# Designing a minibinder against a bacterial acyl-CoA thioesterase

Our target is a bacterial acyl-CoA thioesterase, an enzyme that hydrolyzes thioesters of coenzyme A.

Target sequence: MIDETFLRVRYSETDQMGIVYYANYFVWMEVGRTNLIRNFGITYKELEEKGFLLPVVYTSARFISPAYYDDEIVVQSALIEMTKTKLSIGYRIFRITSQDKRELVCVGLSDLVFLDKETRRIVRAPEFFVNAVKIQKSPEYDKFIEDIQKILKY

The site centers on a target strand running from Val57 to Phe63, flanked by loops and a helix bearing Tyr22 and Phe26. Our 93-residue minibinder lays its first strand alongside the target's and rests its first helix nearby.

Starting binder: SDVERSVESMNRLVRAGYENGFTMIVHHYPNLNPDDDDFIKISKMKSDIVKDDEVLHAAYFMGAYIEVVDREGRAKVFPSDEIDEVMEYVRSN

Folding the sequences together gives this model.
């Protein structure tokens, strides 16, 4: 499943030239992954209420071309891999051009690990999370994964 | 402030990449205690990209490193605190 989150670049997210500050792409990735997990039927709040944390422990982004103030942005997020303790999420970020075409501006990757909320130790993913989250292979998903691997050496 | 200068410096690097046909990849290790054994394990999982001990040290203690990819797809890695070196590399190549 590839989740799509739509947003618009705010003035505060840009520099004096109207170009998006690099750090805002990581914020956009957070919004996208939160929506992806919610679409599996899980919220971070529910995870925390059940005694788990799921922090980002590694993230990277390749900045391909600029985005500008007032651009419409599409954040595609998909689960790449789930191990016993780790979740890997990939991102493709597009701006919508004046010709209504999608131009790829950034590709990202995040690794998250399950922690016990009280001890802060790395633990196995809880069964309710594992049961809710499925990787569904498709030509579109395989293409998405290829793009991530090609650009970020995943 | 120091944070504002750091963000502006990194943004200047990313912009220089756009302008000179290089792409920047920022690698970030948030939300883990660097002394945690599992942080070291996660950092080692990316070690085939980062072979320079100084860059690994920066990733471990500063939480980030920078990868610069040229027009031919060749990559060079830098500690995140060596902004001037990255700028010189981009301008010279």
């Amino acid at each position: 499943m590839i989740d799509e989150t739509f947003l618009r670049v705010r003035y505060s997210e840009t520099d004096q030239m109207g170009i998006v500050y690099y750090a805002n792409y990581f914020v956009w990735m957070e919004v996208g992954r939160t929506n992806l997990i919610r679409n599996f039927g899980i919220t971070y709040k529910e995870l925390e209420e059940k005694g788990f944390l799921l922090p980002v422990v590694y993230t990277s982004a390749r900045f391909i071309s600029p985005a500008y103030y007032d651009d419409e942005i599409v954040v595609q997020s998909a689960l790449i891999e789930m191990t016993k303790t780790k979740l890997s999420i990939g991102y493709r970020i597009f701006r919508i051009t004046s010709q209504d075409k999608r131009e790829l501006v950034c590709v990202g990757l995040s690794d998250l690990v399950f922690l016990d909320k009280e001890t802060r130790r790395i633990v196995r993913a809880p069964e309710f999370f594992v049961n809710a989250v499925k990787i569904q292979k498709s030509p579109e998903y395989d293409k998405f994964i290829e793009d991530i691997q090609k650009i970020l050496k995943y | 402030s120091d944070v504002e200068r750091s963000v502006e410096s990194m943004n200047r690097l990313v912009r220089a990449g756009y302008e000179n046909g290089f792409t920047m990849i920022v690698h970030h290790y948030p939300n883990l205690n660097p002394d945690d054994d599992d942080f070291i394990k996660i950092s080692k999982m990316k070690s085939d990209i980062v072979k320079d001990d100084e860059v690994l040290h920066a990733a471990y203690f500063m939480g980030a490193y920078i990868e610069v990819v040229d027009r031919e797809g060749r990559a060079k890695v830098f500690p995140s605190d060596e902004i001037d070196e990255v700028m010189e590399y981009v301008r010279s190549n």

Every structure and every shift in binding we discuss is computed, not measured. Each variant is compared with the parent sequence, the best design so far.

## N11L/V69M

We begin with N11L in the binder's first helix and V69M in its fourth strand, and predicted affinity is far lower. No reliable pose emerges. In the parent sequence, Asn11 hydrogen-bonds to target Asp15 and the Tyr22 backbone, while Val69 lies against target Arg62. Leucine cannot make those bonds, though either change could be responsible.

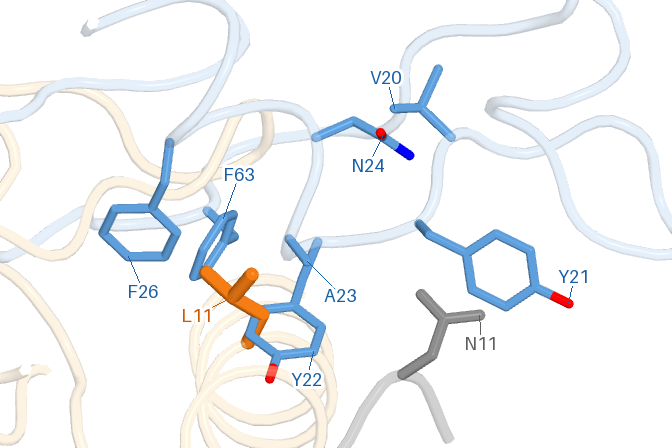
N11L laid onto the parent's pose near target Tyr21 and Tyr22, with the old side chain gray, the new one orange and target residues blue. These views use one predicted model apiece and draw its polar contacts as dashes; a bond that most other predictions lack is treated as absent in the text.

## T23D/H27Y

With T23D/H27Y, both in the first strand, the binder is predicted to bind worse. Asp23 replaces threonine's hydrogen bond to target Arg62 with a salt bridge. Tyr27 still touches target Tyr58 and Ser60 but lacks histidine's hydrogen bond to Tyr58. The new charge pair may not repay that loss.

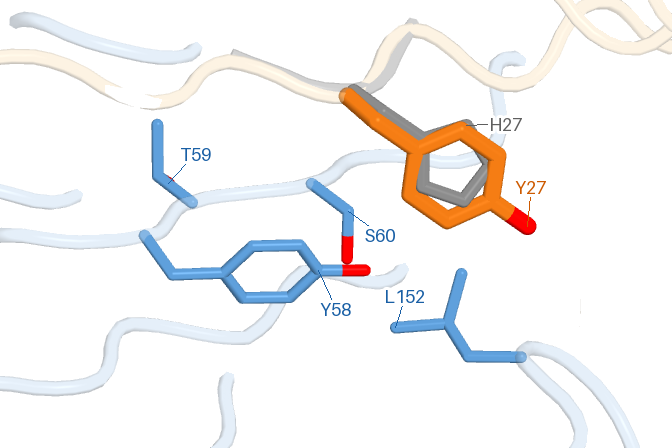
H27Y beside target Tyr58, Thr59 and Ser60.

## V14K/Y29V

V14K in the first helix and Y29V in the first strand leave predicted affinity about unchanged, so the parent sequence stays. Lys14 keeps valine's contacts with target Tyr22 and Phe63 and adds a hydrogen bond to the Val20 backbone. Val29 only grazes target Tyr58, where tyrosine packed. A gain and a loss may be cancelling.

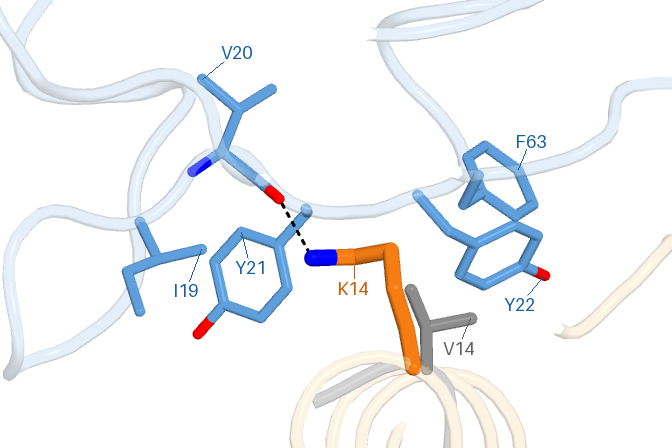
V14K among target Val20, Tyr22 and Phe63.

## N11L/N31Y

Pairing N11L with the loop change N31Y gives a large predicted loss, without a dependable pose. The original Asn31 touches target Pro55 and hydrogen-bonds to the Val56 backbone. Both variants containing Leu11 now lack a clear pose, which casts suspicion on leucine without isolating it.

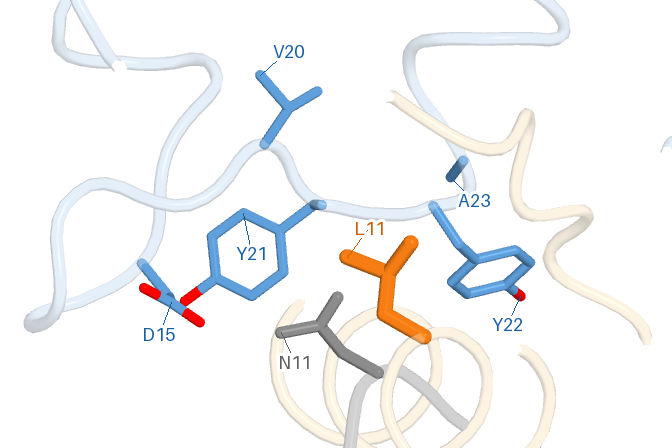
N11L laid onto the parent's pose near target Asp15, Tyr21 and Tyr22.

## D38L/K46I

The variant with D38L in a loop and K46I in the second strand is expected to be a much weaker binder. In the parent sequence, Asp38 contacts target Ile122 and Lys46 contacts target Tyr58. Hydrophobic replacements might seem to suit such partners, but the pose becomes too uncertain to say what happens.

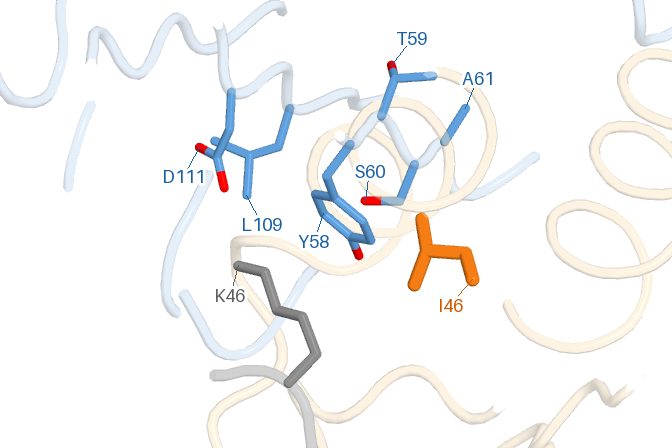
K46I laid onto the parent's pose near target Tyr58, Ser60 and Asp111.

## M10L/Y18E

M10L/Y18E, both in the first helix, is predicted to bind worse. Leu10 contacts target Tyr22 as methionine did. Tyr18, however, spanned target Phe63, Ile64, Ser65 and Pro66, and glutamate touches only Pro66. Binder Val14 and Arg15 lose packing too. A charged side chain probably covers this patch less well than a ring.

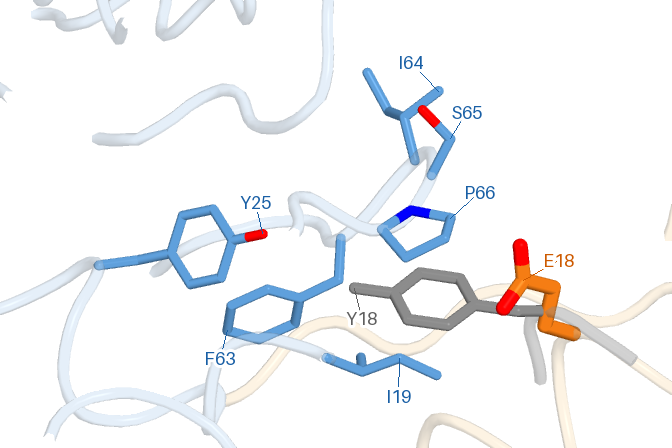
Y18E facing target Phe63, Ile64, Ser65 and Pro66.

## T23S/V26I

Two first-strand changes, T23S/V26I, bring a predicted gain and become the parent sequence. Ser23 keeps the hydrogen bond to target Arg62 but gives up threonine's packing. Ile26 retains the backbone bond to target Ala61 and the Phe63 contact, while trading Phe26 for Tyr22. Binder Gly73 also gains a backbone hydrogen bond to target Lys153. We cannot apportion the credit.

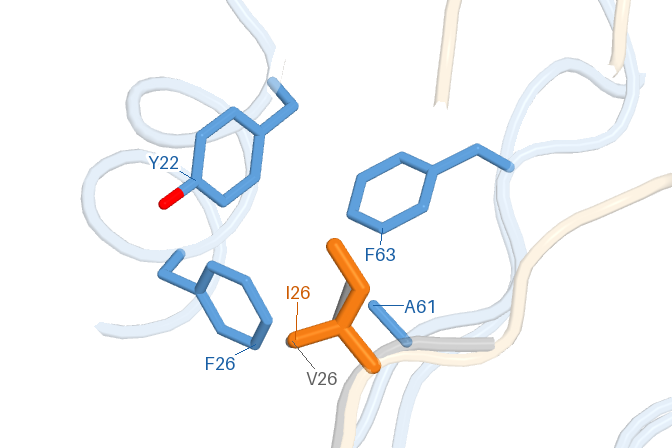
V26I among target Tyr22, Phe26, Ala61 and Phe63.

## I26V/H28L

In the same strand, I26V/H28L scores below the new parent sequence. Val26 shifts back from target Tyr22 to Phe26, and binder Gly73 loses its bond to target Lys153. Leu28 preserves histidine's packing on target Phe26 and Thr59 and its backbone bond to Thr59. These contacts offer no clear explanation.

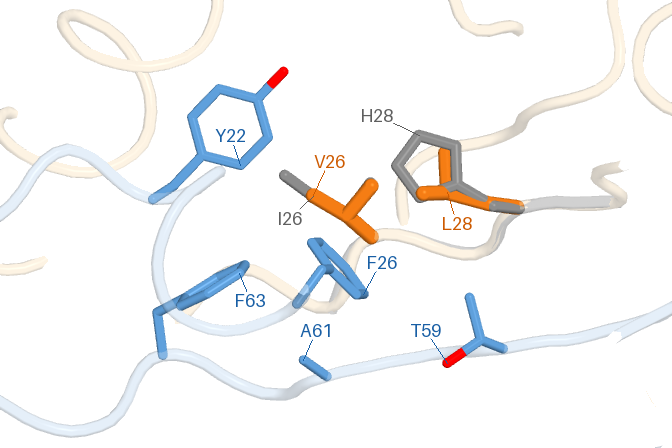
I26V/H28L beside target Tyr22, Phe26, Thr59 and Phe63.

## H27Q/K46A

Predicted affinity is much lower for H27Q/K46A, in the first and second strands. Gln27 reproduces histidine's contacts, including the hydrogen bond to target Tyr58. Ala46 gives up lysine's packing on Tyr58 and the salt bridge it makes to target Asp111 in this parent. Several binder loop contacts disappear too. Shortening the lysine is the likelier cause, though unproven.

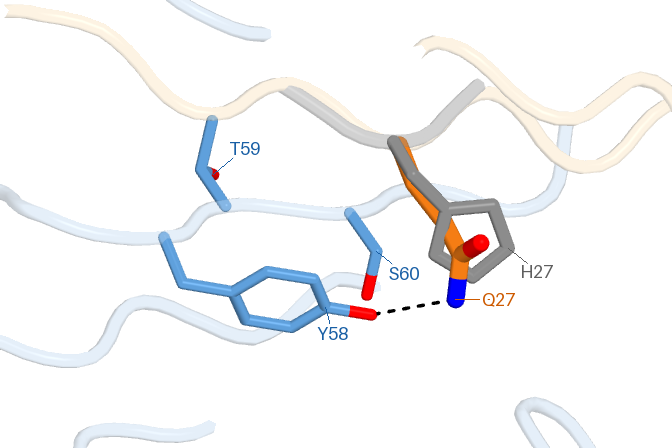
H27Q beside target Tyr58, Thr59 and Ser60.

## N11S/Y18I

Back in the first helix, N11S/Y18I is expected to be a weaker binder. Ser11 still bonds to the target's Tyr22 backbone but loses Asp15. Ile18 keeps only target Phe63 from tyrosine's broad footprint, suggesting that hydrophobicity alone cannot replace the ring's reach.

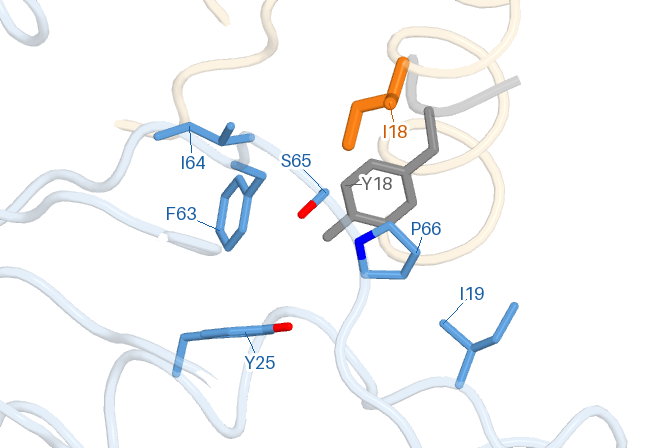
Y18I facing target Phe63, Ile64, Ser65 and Pro66.

## Y18H/V69D

Y18H in the first helix with V69D in the fourth strand produces a large predicted loss. His18 keeps most of tyrosine's contacts, missing target Ile64. Asp69 exchanges valine's packing for salt bridges to target Arg62 and Lys153, while binder His28 loses target Phe26 and Gly73 loses Lys153. Stripping water from the new charge may cost more than the bridges return.

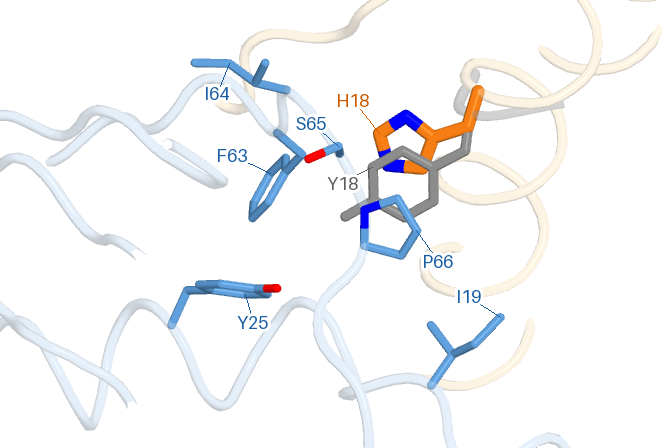
Y18H facing target Phe63, Ile64, Ser65 and Pro66.

## N11I/D38N

Combining N11I in the first helix with D38N in a loop, we find predicted affinity is lower. Ile11 lies against target Tyr21 and Tyr22 but forfeits asparagine's hydrogen bonds. Asn38 touches target Ile122 as aspartate did. The missing bonds are a plausible reason, although this hydrophobic residue at position 11 does allow a pose.

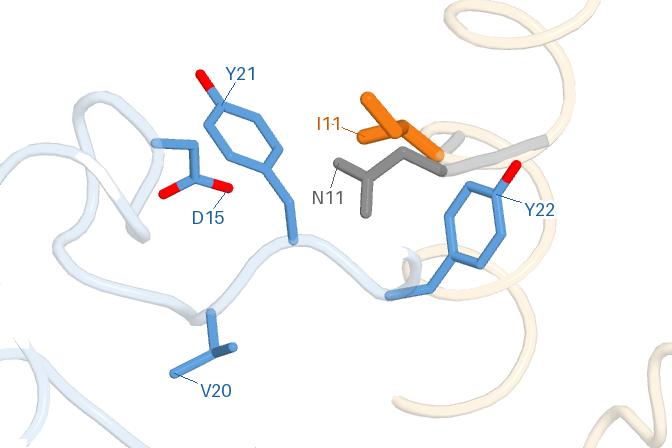
N11I near target Asp15, Tyr21 and Tyr22.

## I26V/S47A

I26V in the first strand with S47A in the second is predicted to bind far better, and becomes the parent sequence. Val26 now contacts target Tyr22, Phe26 and Phe63 together. Binder Val7 and His28 also pack against Tyr22, and His28 hydrogen-bonds to it, while binder Pro30 and Asn31 lose contacts.

Neither serine nor alanine at position 47 touches the target steadily. Since I26V also appeared in a predicted loss, its partner change seems to matter. Alanine might subtly reshape the binder, but that is inference.

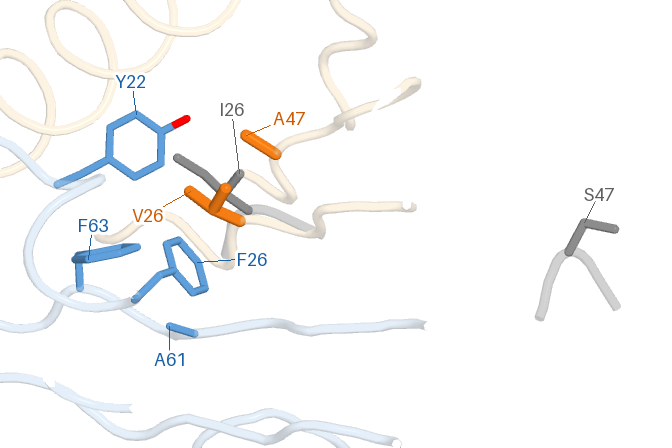
I26V/S47A, with target Tyr22, Phe26, Ala61 and Phe63.

## V14L/P30E

V14L in the first helix and P30E in the first strand are predicted to bind about equally well, and are not kept. Leu14 retains target Phe63 but loses Tyr22. Glu30 keeps proline's packing on target Val57 and, having the amide hydrogen that proline lacks, adds a backbone bond there. Packing lost at binder Tyr18, Val26 and His28 may offset this.

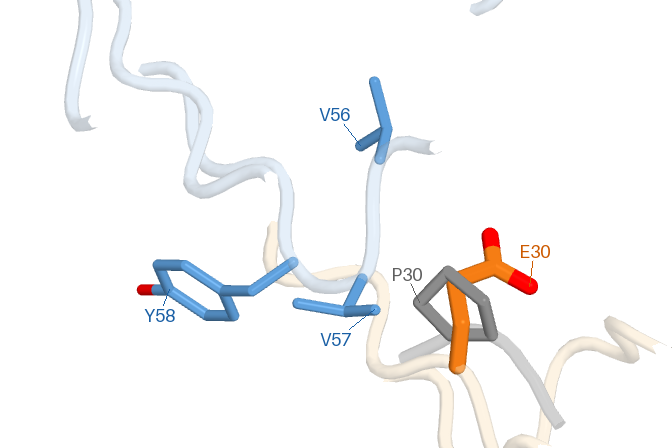
P30E beside target Val56, Val57 and Tyr58.

## Y29M/F39L

Y29M in the first strand with F39L in a loop scores far below the parent sequence. Met29 still contacts target Tyr58. Phe39 rested on target Leu115 and Arg120, whereas leucine merely brushes Val57. Binder Pro34 loses its backbone bond to Arg120, and His28 lets go of target Tyr22. The phenyl ring may help anchor this loop.

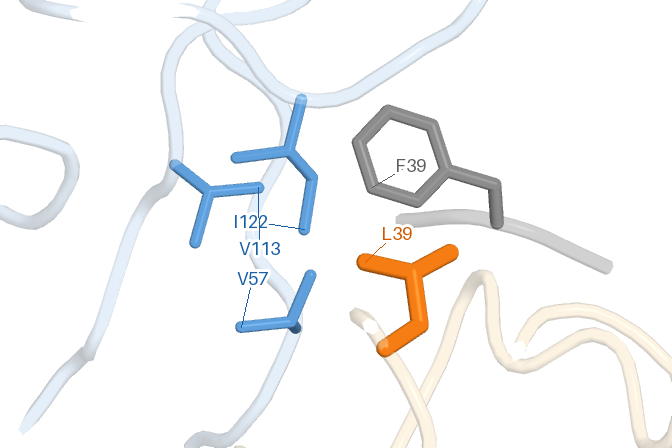
F39L, with the parent laid onto the new pose, near target Val57, Val113 and Ile122.

## What this target wants

The best design is the I26V/S47A variant. With valine restored at position 26, it differs from the start only by T23S/S47A, yet it is expected to be a much stronger binder, with a confidently predicted interface.

Final binder: SDVERSVESMNRLVRAGYENGFSMIVHHYPNLNPDDDDFIKISKMKADIVKDDEVLHAAYFMGAYIEVVDREGRAKVFPSDEIDEVMEYVRSN

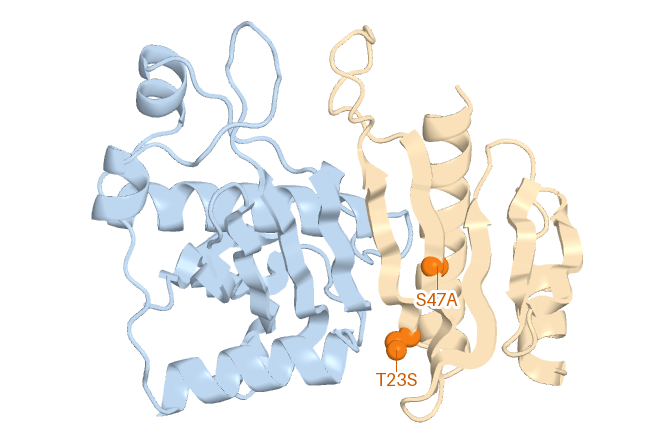
The final complex, with the target pale blue, the binder pale orange and side chains that differ from the start as orange spheres.

The predictions favor strand pairing, with binder Met24, Val26 and His28 bonding through their backbones to target Phe63, Ala61 and Thr59. Around it, they favor nonpolar binder residues at 7, 10, 14 and 26 against target Tyr22, a small hydroxyl at 23 for target Arg62, and histidines at 27 and 28 that hydrogen-bond to target Tyr58 and Tyr22. They also favor keeping binder Asn11 for polar contact, the broad rings of Tyr18 and Phe39, the long, positive Lys46, and Ala47 behind the interface.

They argue against hydrophobic residues at binder position 11, smaller side chains at 18, 39 or 46, and aspartate at 23 or 69, even where it forms salt bridges. Because every variant carries paired changes, each of these preferences remains an inference.